# Point mutations in a minibinder against a hemerythrin-like domain-containing protein

The target is a hemerythrin-like domain-containing protein from Candidatus Aeolococcus gillhamiae.

Target sequence: MTARSRPPAHLRTVQGLLAREHAEVRHHLDHLRAIADAAPSEEPLMLRNKLDAVLSFLHNGLLPHMDLEEQSLYAAVDRLAEGPHSGPAMVLDHGAIRALVADVDRVSSGLRGKQETAELQRLLFVLEAVARLHVDKEEELYRPALKRLPSEVRAEIAAQLRAHGVSHGHERWGFSDHPRP

Starting binder sequence: MSIEEEKKELRKEANKLHEAINNFLTPAALFIFENGKYLTPEQIQEITDAARDVLKAFRRLIDVIFSL

Predicted structure:
């Protein structure tokens, strides 16, 4: 690591910060899906250990990301005269995701054998799909709309993303600016 | 009608469709949430893959319209 490790220029804008956050969410959703795929062949203790990382991502990464979007992002974009006015639909998606996270918490805490493993697998498949569809909407519909916000509004949302620990959450999640090979 | 008024009307119509697509995909997500136990992983994946394709195609169109 060089002494010049400042965030790249694209991580100083609201669009870049969201794109990075969503890429990391997608990365963790891929990991969650891999755990779900392997679950029937895992011993319960090993599966339980893998779930610790998944649960940490859900509670410390995904849920706070959704809170920030509800508190600031959707309202700002929905106020655009020519922007999408879909915040309530996005919040309904978040409600489904929160319910699925709660179900995963419950089943994972009682994980004993094949019956609970099958239930967990089903919940993880559903959570991955619902969350991924939601993130796809954000990336294809909402993130492009950010270009149309006034620069002061974009800067304020970017500051909020930084203050709510998008960079801190990335480090806490194991995120990095480290390039992939 | 001037070309600038025509562009403004086109943007309004594009934004209405943008909202409609976003609002439709939430019922699709809720269907998966509520009925996932009746769906195979392959059926779920088909829904999400098709939705992604629609979103990407529409995003390209929106980018063009709002650059006019």

All structures and binding changes here are a computational model's predictions, not experimental observations.

## Trial 1: Ile32Gln

Swapping in Ile32Gln gave a weaker predicted binder. Ile32, on the binder's first helix, had rested against the target's Val130, whereas glutamine found no steady partner. The pose shifted, and the binder's Asn22 lost hydrogen bonds to the target's Ser86 and Lys137. A polar amide was probably a poor substitute for a hydrocarbon side chain facing valine.

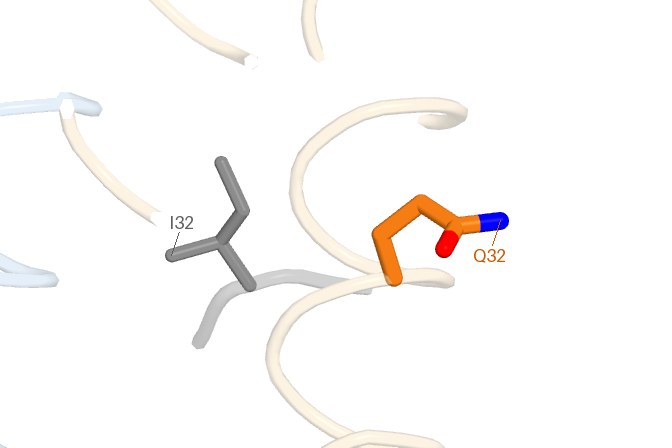
Ile32Gln, with the old binder laid onto the new pose, the old side chain gray and the new one orange; target residues, blue in close-ups, are too distant to be drawn here. Throughout, dashed lines are the polar contacts of just the one model drawn; a bond that most other predictions lack is treated as absent in the text.

## Trial 2: Lys56Glu

The model suggested that Lys56Glu left affinity far lower than before. Lys56, on the second helix, had lain against the target's Glu140. The variant could not be placed on the target with confidence, so its contacts are unknown, but putting a negative charge beside Glu140 plausibly caused repulsion.

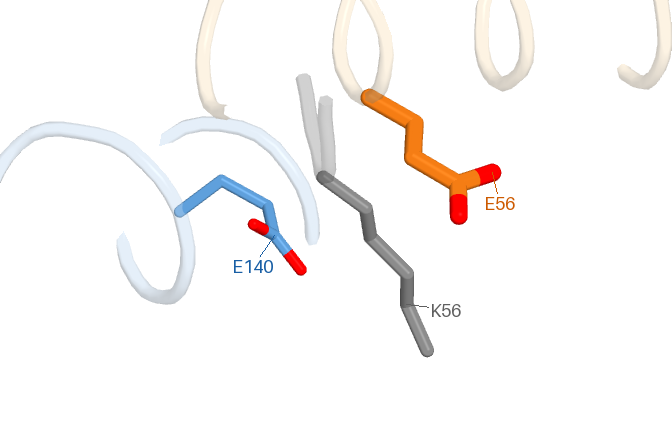
Lys56Glu beside the target's Glu140.

## Trial 3: His18Phe

His18Phe made the binder less sticky in the prediction. His18, on the first helix, had touched the target's Pro84 and Leu141, and phenylalanine kept only Pro84. The binder's Ala51 gained contact with the target's Leu133, but its Glu19 and Asn22 lost contacts with the target loop at His85 and Ser86. The larger, nonpolar ring may have disturbed the fit along that loop.

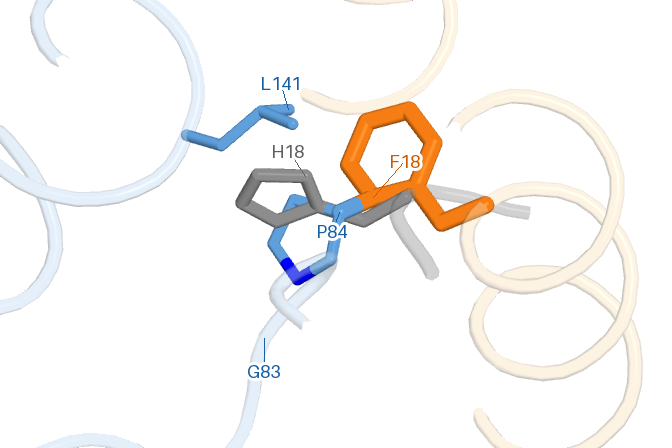
His18Phe with the target's Gly83, Pro84 and Leu141.

## Trial 4: Lys56Arg

With Lys56Arg, the complex was expected to be less stable. Arginine preserved the positive charge but did not hold lysine's contact with the target's Glu140. Hydrogen bonds from the binder's Thr26 to the target's Ala89 backbone, and from its Gln45 to the target's Arg33, also disappeared. Taken with the glutamate result, this suggests that side-chain shape mattered here as well as charge.

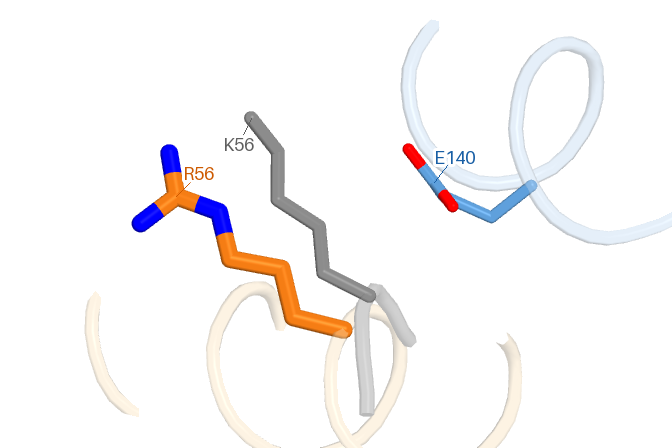
Lys56Arg beside the target's Glu140.

## Trial 5: Leu25Trp

Relative to the parent sequence, Leu25Trp reduced predicted binding. Both side chains lay against the target's Lys137, so the large indole brought no new partner to this first-helix position. Meanwhile, the binder's Glu19 and Asn22 lost contacts with the target's His85 and Ser86. The extra bulk may have nudged the helix away from that loop.

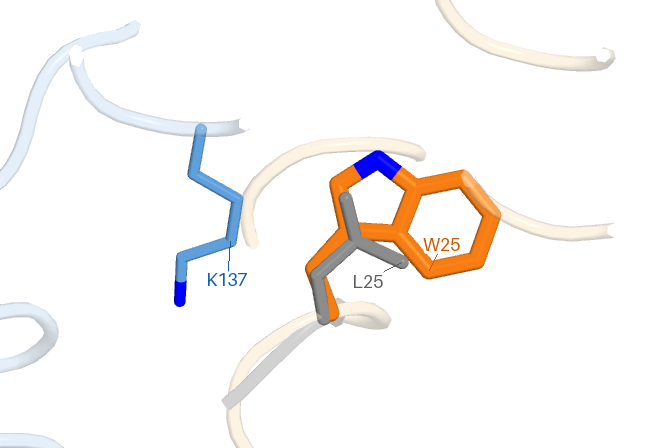
Leu25Trp beside the target's Lys137.

## Trial 6: Asn15Asp

For Asn15Asp, computed affinity improved over the parent sequence. Asn15, on the first helix, had sat against the target's loop residues Glu82 and Gly83. Aspartate instead touched Pro84 and formed a salt bridge with the target's Arg148, and the binder's Lys56 gained a salt bridge with the target's Glu140. Adding a complementary charge with almost no change in size was the likely benefit. This variant became the parent sequence.

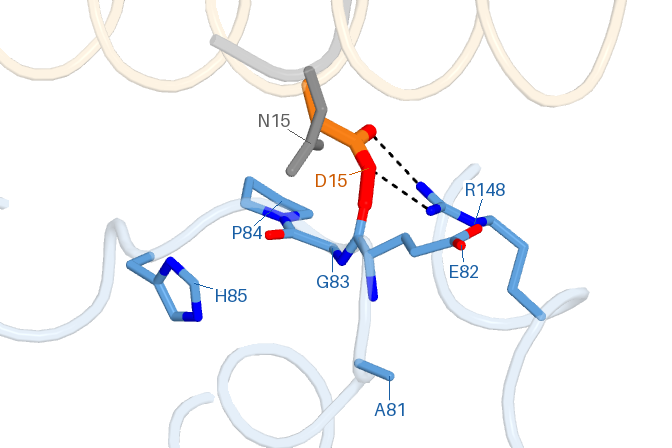
Asn15Asp with the target's loop from Ala81 to His85, and its Arg148.

## Trial 7: Thr26Glu

Putting in Thr26Glu produced a much weaker predicted binder. Thr26, on the first helix, had nestled against the target's Ala89, Leu92 and Asp93, hydrogen bonding to the Ala89 backbone, Asp93 and Lys137. The variant had no reliable pose. Glutamate probably could not reproduce the bonds of a short hydroxyl side chain, and it would have brought negative charge close to Asp93.

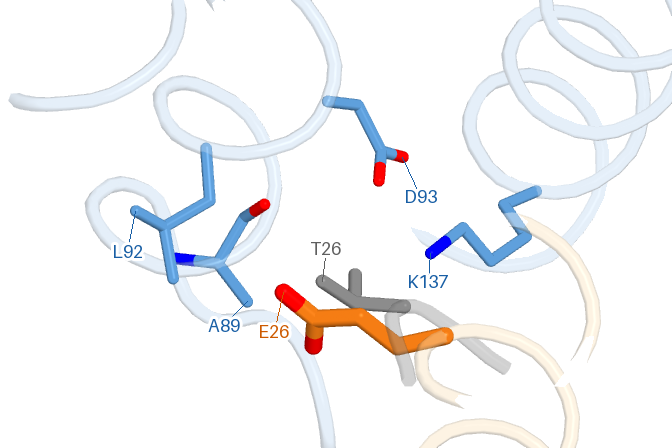
Thr26Glu with the target's Ala89, Leu92, Asp93 and Lys137.

## Trial 8: Pro41Arg

According to the model, Pro41Arg left affinity about where it was. Arginine kept this second-helix position in contact with the target's Phe125 and added a salt bridge to the target's Asp37. However, it also approached the target's positively charged Arg33, which lost its hydrogen bond with the binder's Gln45. The gains and losses may have canceled, and the mutation was not kept.

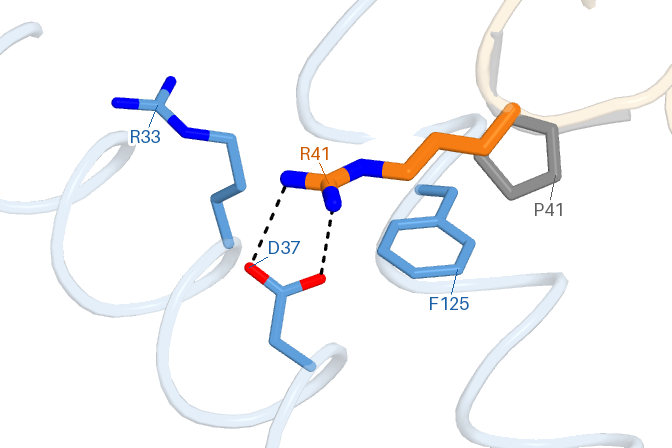
Pro41Arg with the target's Arg33, Asp37 and Phe125.

## Trial 9: Arg11Lys

Arg11Lys rendered the modelled binder far less sticky. Arg11, on the first helix, had lain against the target's Arg148 despite their like charges, while lysine made no lasting contact. The binder's Asp15 lost its salt bridge to Arg148, and its Glu19 and Asn22 lost hydrogen bonds to the target loop's backbone. Arginines can stack through their flat guanidinium groups, which lysine lacks, so Arg11 may have helped seat this end of the helix.

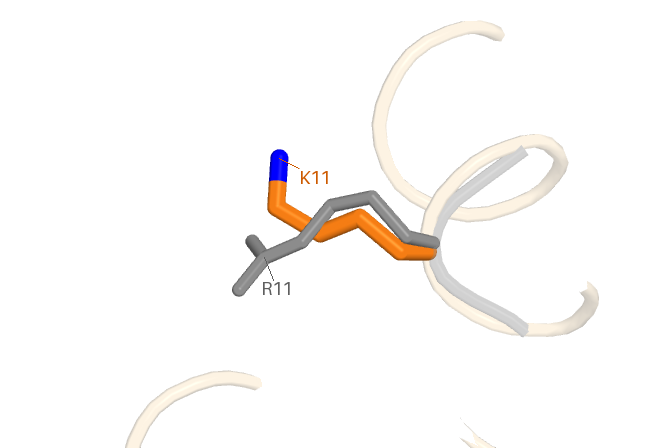
Arg11Lys, with the old binder laid onto the new pose and no target residue near enough to be drawn.

## Trial 10: Arg52Lys

Once the binder acquired Arg52Lys, the predicted complex was about as stable as before. Arg52, on the second helix, had formed a salt bridge with the target's Asp136 while sitting near the target's Arg132. Lysine still touched Asp136 but had neither the salt bridge nor the like-charge encounter. Losing an attraction and a repulsion together probably evened out. The parent sequence kept arginine.

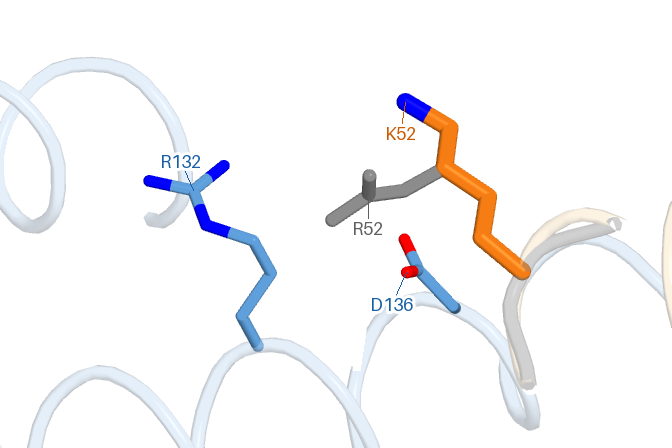
Arg52Lys with the target's Arg132 and Asp136.

## Trial 11: Leu55Glu

The Leu55Glu variant sharply reduced predicted binding. Leu55, on the second helix, had fitted among the target's Asp136, Lys137, Glu140 and Leu141. Glutamate retained only Glu140, a like charge, and the binder's Asp15 lost its salt bridge to the target's Arg148. Although ringed by charges, this site apparently needed nonpolar packing against Leu141 and the carbon stems of its neighbors.

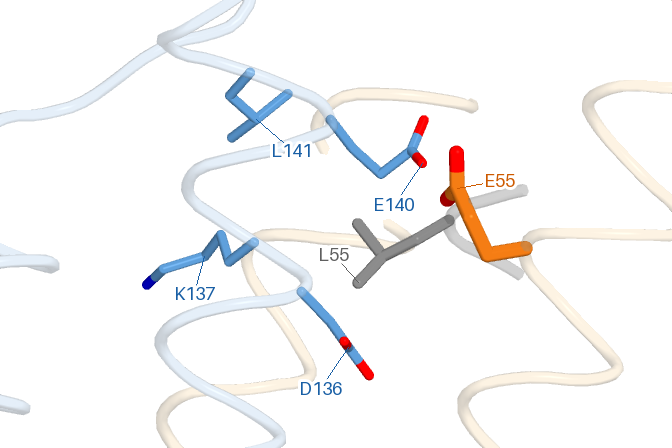
Leu55Glu with the target's Asp136, Lys137, Glu140 and Leu141.

## Trial 12: Leu55Phe

With Leu55Phe, computed affinity showed a steep decline from the parent sequence. No dependable pose emerged, so the ring's contacts could not be compared with leucine's. Since both a charged and an aromatic replacement fared badly, the site probably required leucine's size and branched shape as well as its hydrophobicity.

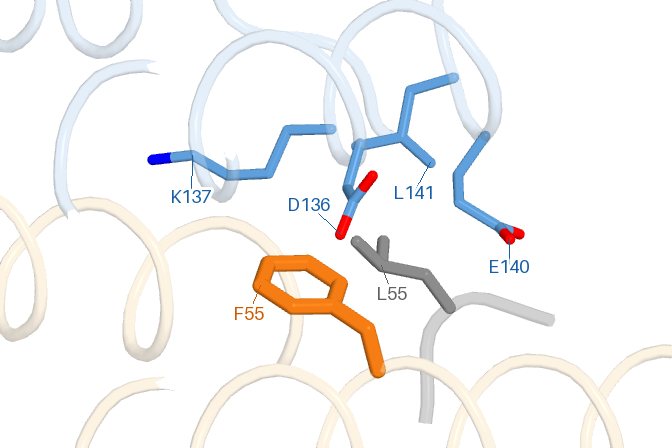
Leu55Phe with the target's Asp136, Lys137, Glu140 and Leu141.

## Trial 13: Arg11Ser

Swapping in Arg11Ser left a weaker predicted binder. Serine gave up arginine's contact with the target's Arg148, and the binder's Asn22 and Lys37 lost touch with the target's Leu141 and Arg122, respectively. This again pointed to a useful role for arginine. Serine cost less than lysine, perhaps because the Asp15 salt bridge survived, though the contacts do not explain why it did.

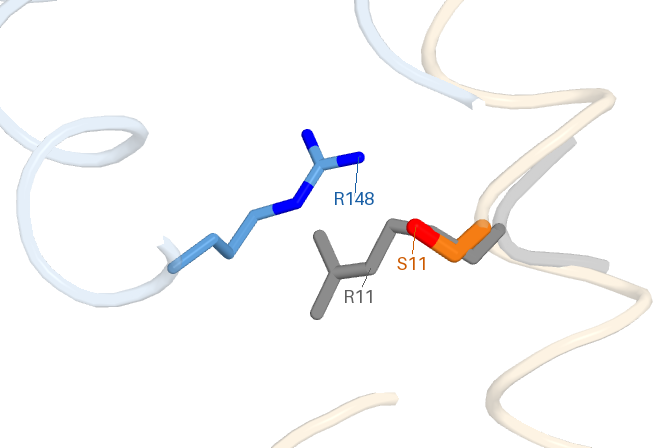
Arg11Ser beside the target's Arg148.

## Trial 14: Thr48Val

The model put affinity higher than before with Thr48Val. Both residues at this second-helix position rested on the target's Ala129, but valine replaces threonine's hydroxyl with a methyl, which likely suited that nonpolar surface better. Elsewhere, the binder's Arg59 gained a hydrogen bond to the target's Glu139 backbone, though it also neared the target's Arg143. The target's Arg148 gained contact with the binder's Phe66 and was no longer close to Arg11's charge. The new parent sequence carried Asn15Asp+Thr48Val.

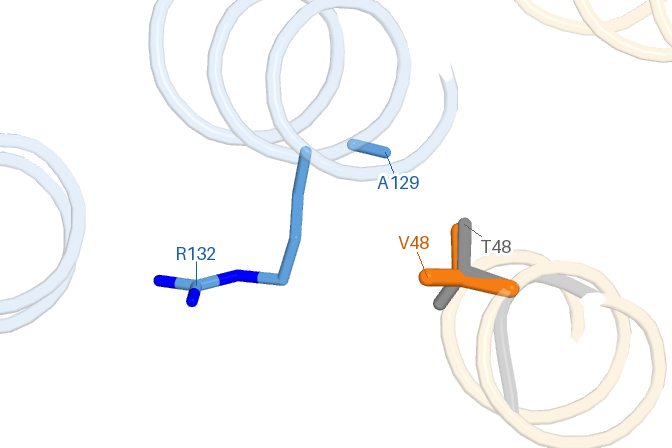
Thr48Val with the target's Ala129 and Arg132.

## Trial 15: Pro41Arg

On this parent sequence, Pro41Arg made the modelled binder essentially no more or less sticky. Arginine again kept proline's contact with the target's Phe125 and formed a salt bridge with the target's Asp37, this time without approaching Arg33. Repulsion therefore could not be the whole explanation for the earlier result, and the salt bridge may simply have been worth little. Proline stayed.

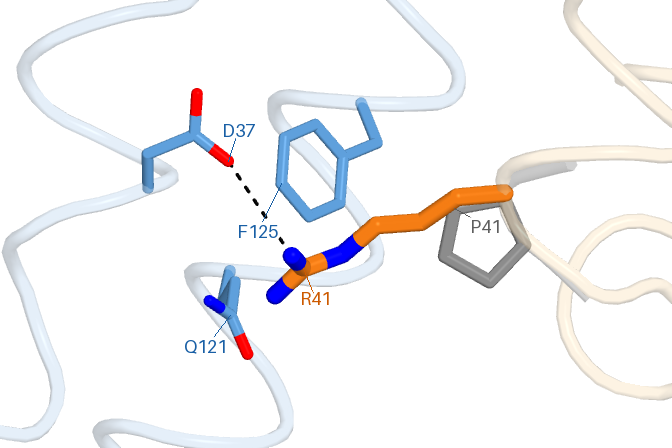
Pro41Arg with the target's Asp37, Gln121 and Phe125.

## What the predictions favor against this target

The best design was Asn15Asp+Thr48Val, predicted to bind far better than the starting binder, with a confidently modelled interface.

Final binder sequence: MSIEEEKKELRKEADKLHEAINNFLTPAALFIFENGKYLTPEQIQEIVDAARDVLKAFRRLIDVIFSL

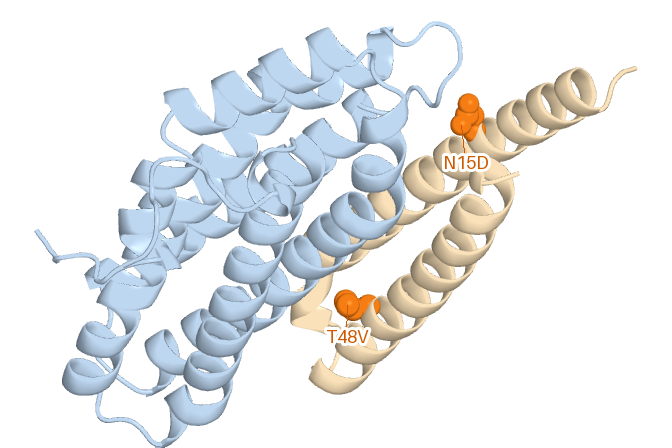
The final complex, with the target pale blue, the binder pale orange and the side chains changed by Asn15Asp+Thr48Val as orange spheres.

On the binder's first helix, the predictions favored aspartate at 15 for the target's Arg148, with arginine retained at 11. Position 26 preferred its short hydrogen-bonding threonine beside the target's Ala89, Asp93 and Lys137, and position 32 its nonpolar isoleucine against the target's Val130. The binder's Glu19 and Asn22 were never mutated, but their contacts with the target's His85 and Ser86 often eroded in weaker variants. Enlarging their neighbors His18 and Leu25 was disfavored.

On the second helix, the predictions favored valine at 48 against the target's Ala129, leucine at 55 beside its Leu141, and lysine at 56 for its Glu140. Positions 41 and 52 tolerated the mutations tried without gaining from them.

The changes to avoid, by these predictions, were acidic side chains facing the target's Asp93 or Glu140, larger aromatic rings at binder positions 18, 25 and 55, and seemingly harmless exchanges of lysine and arginine at 11 and 56. Both predicted gains came from keeping a side chain's shape while matching its chemistry to the target surface opposite.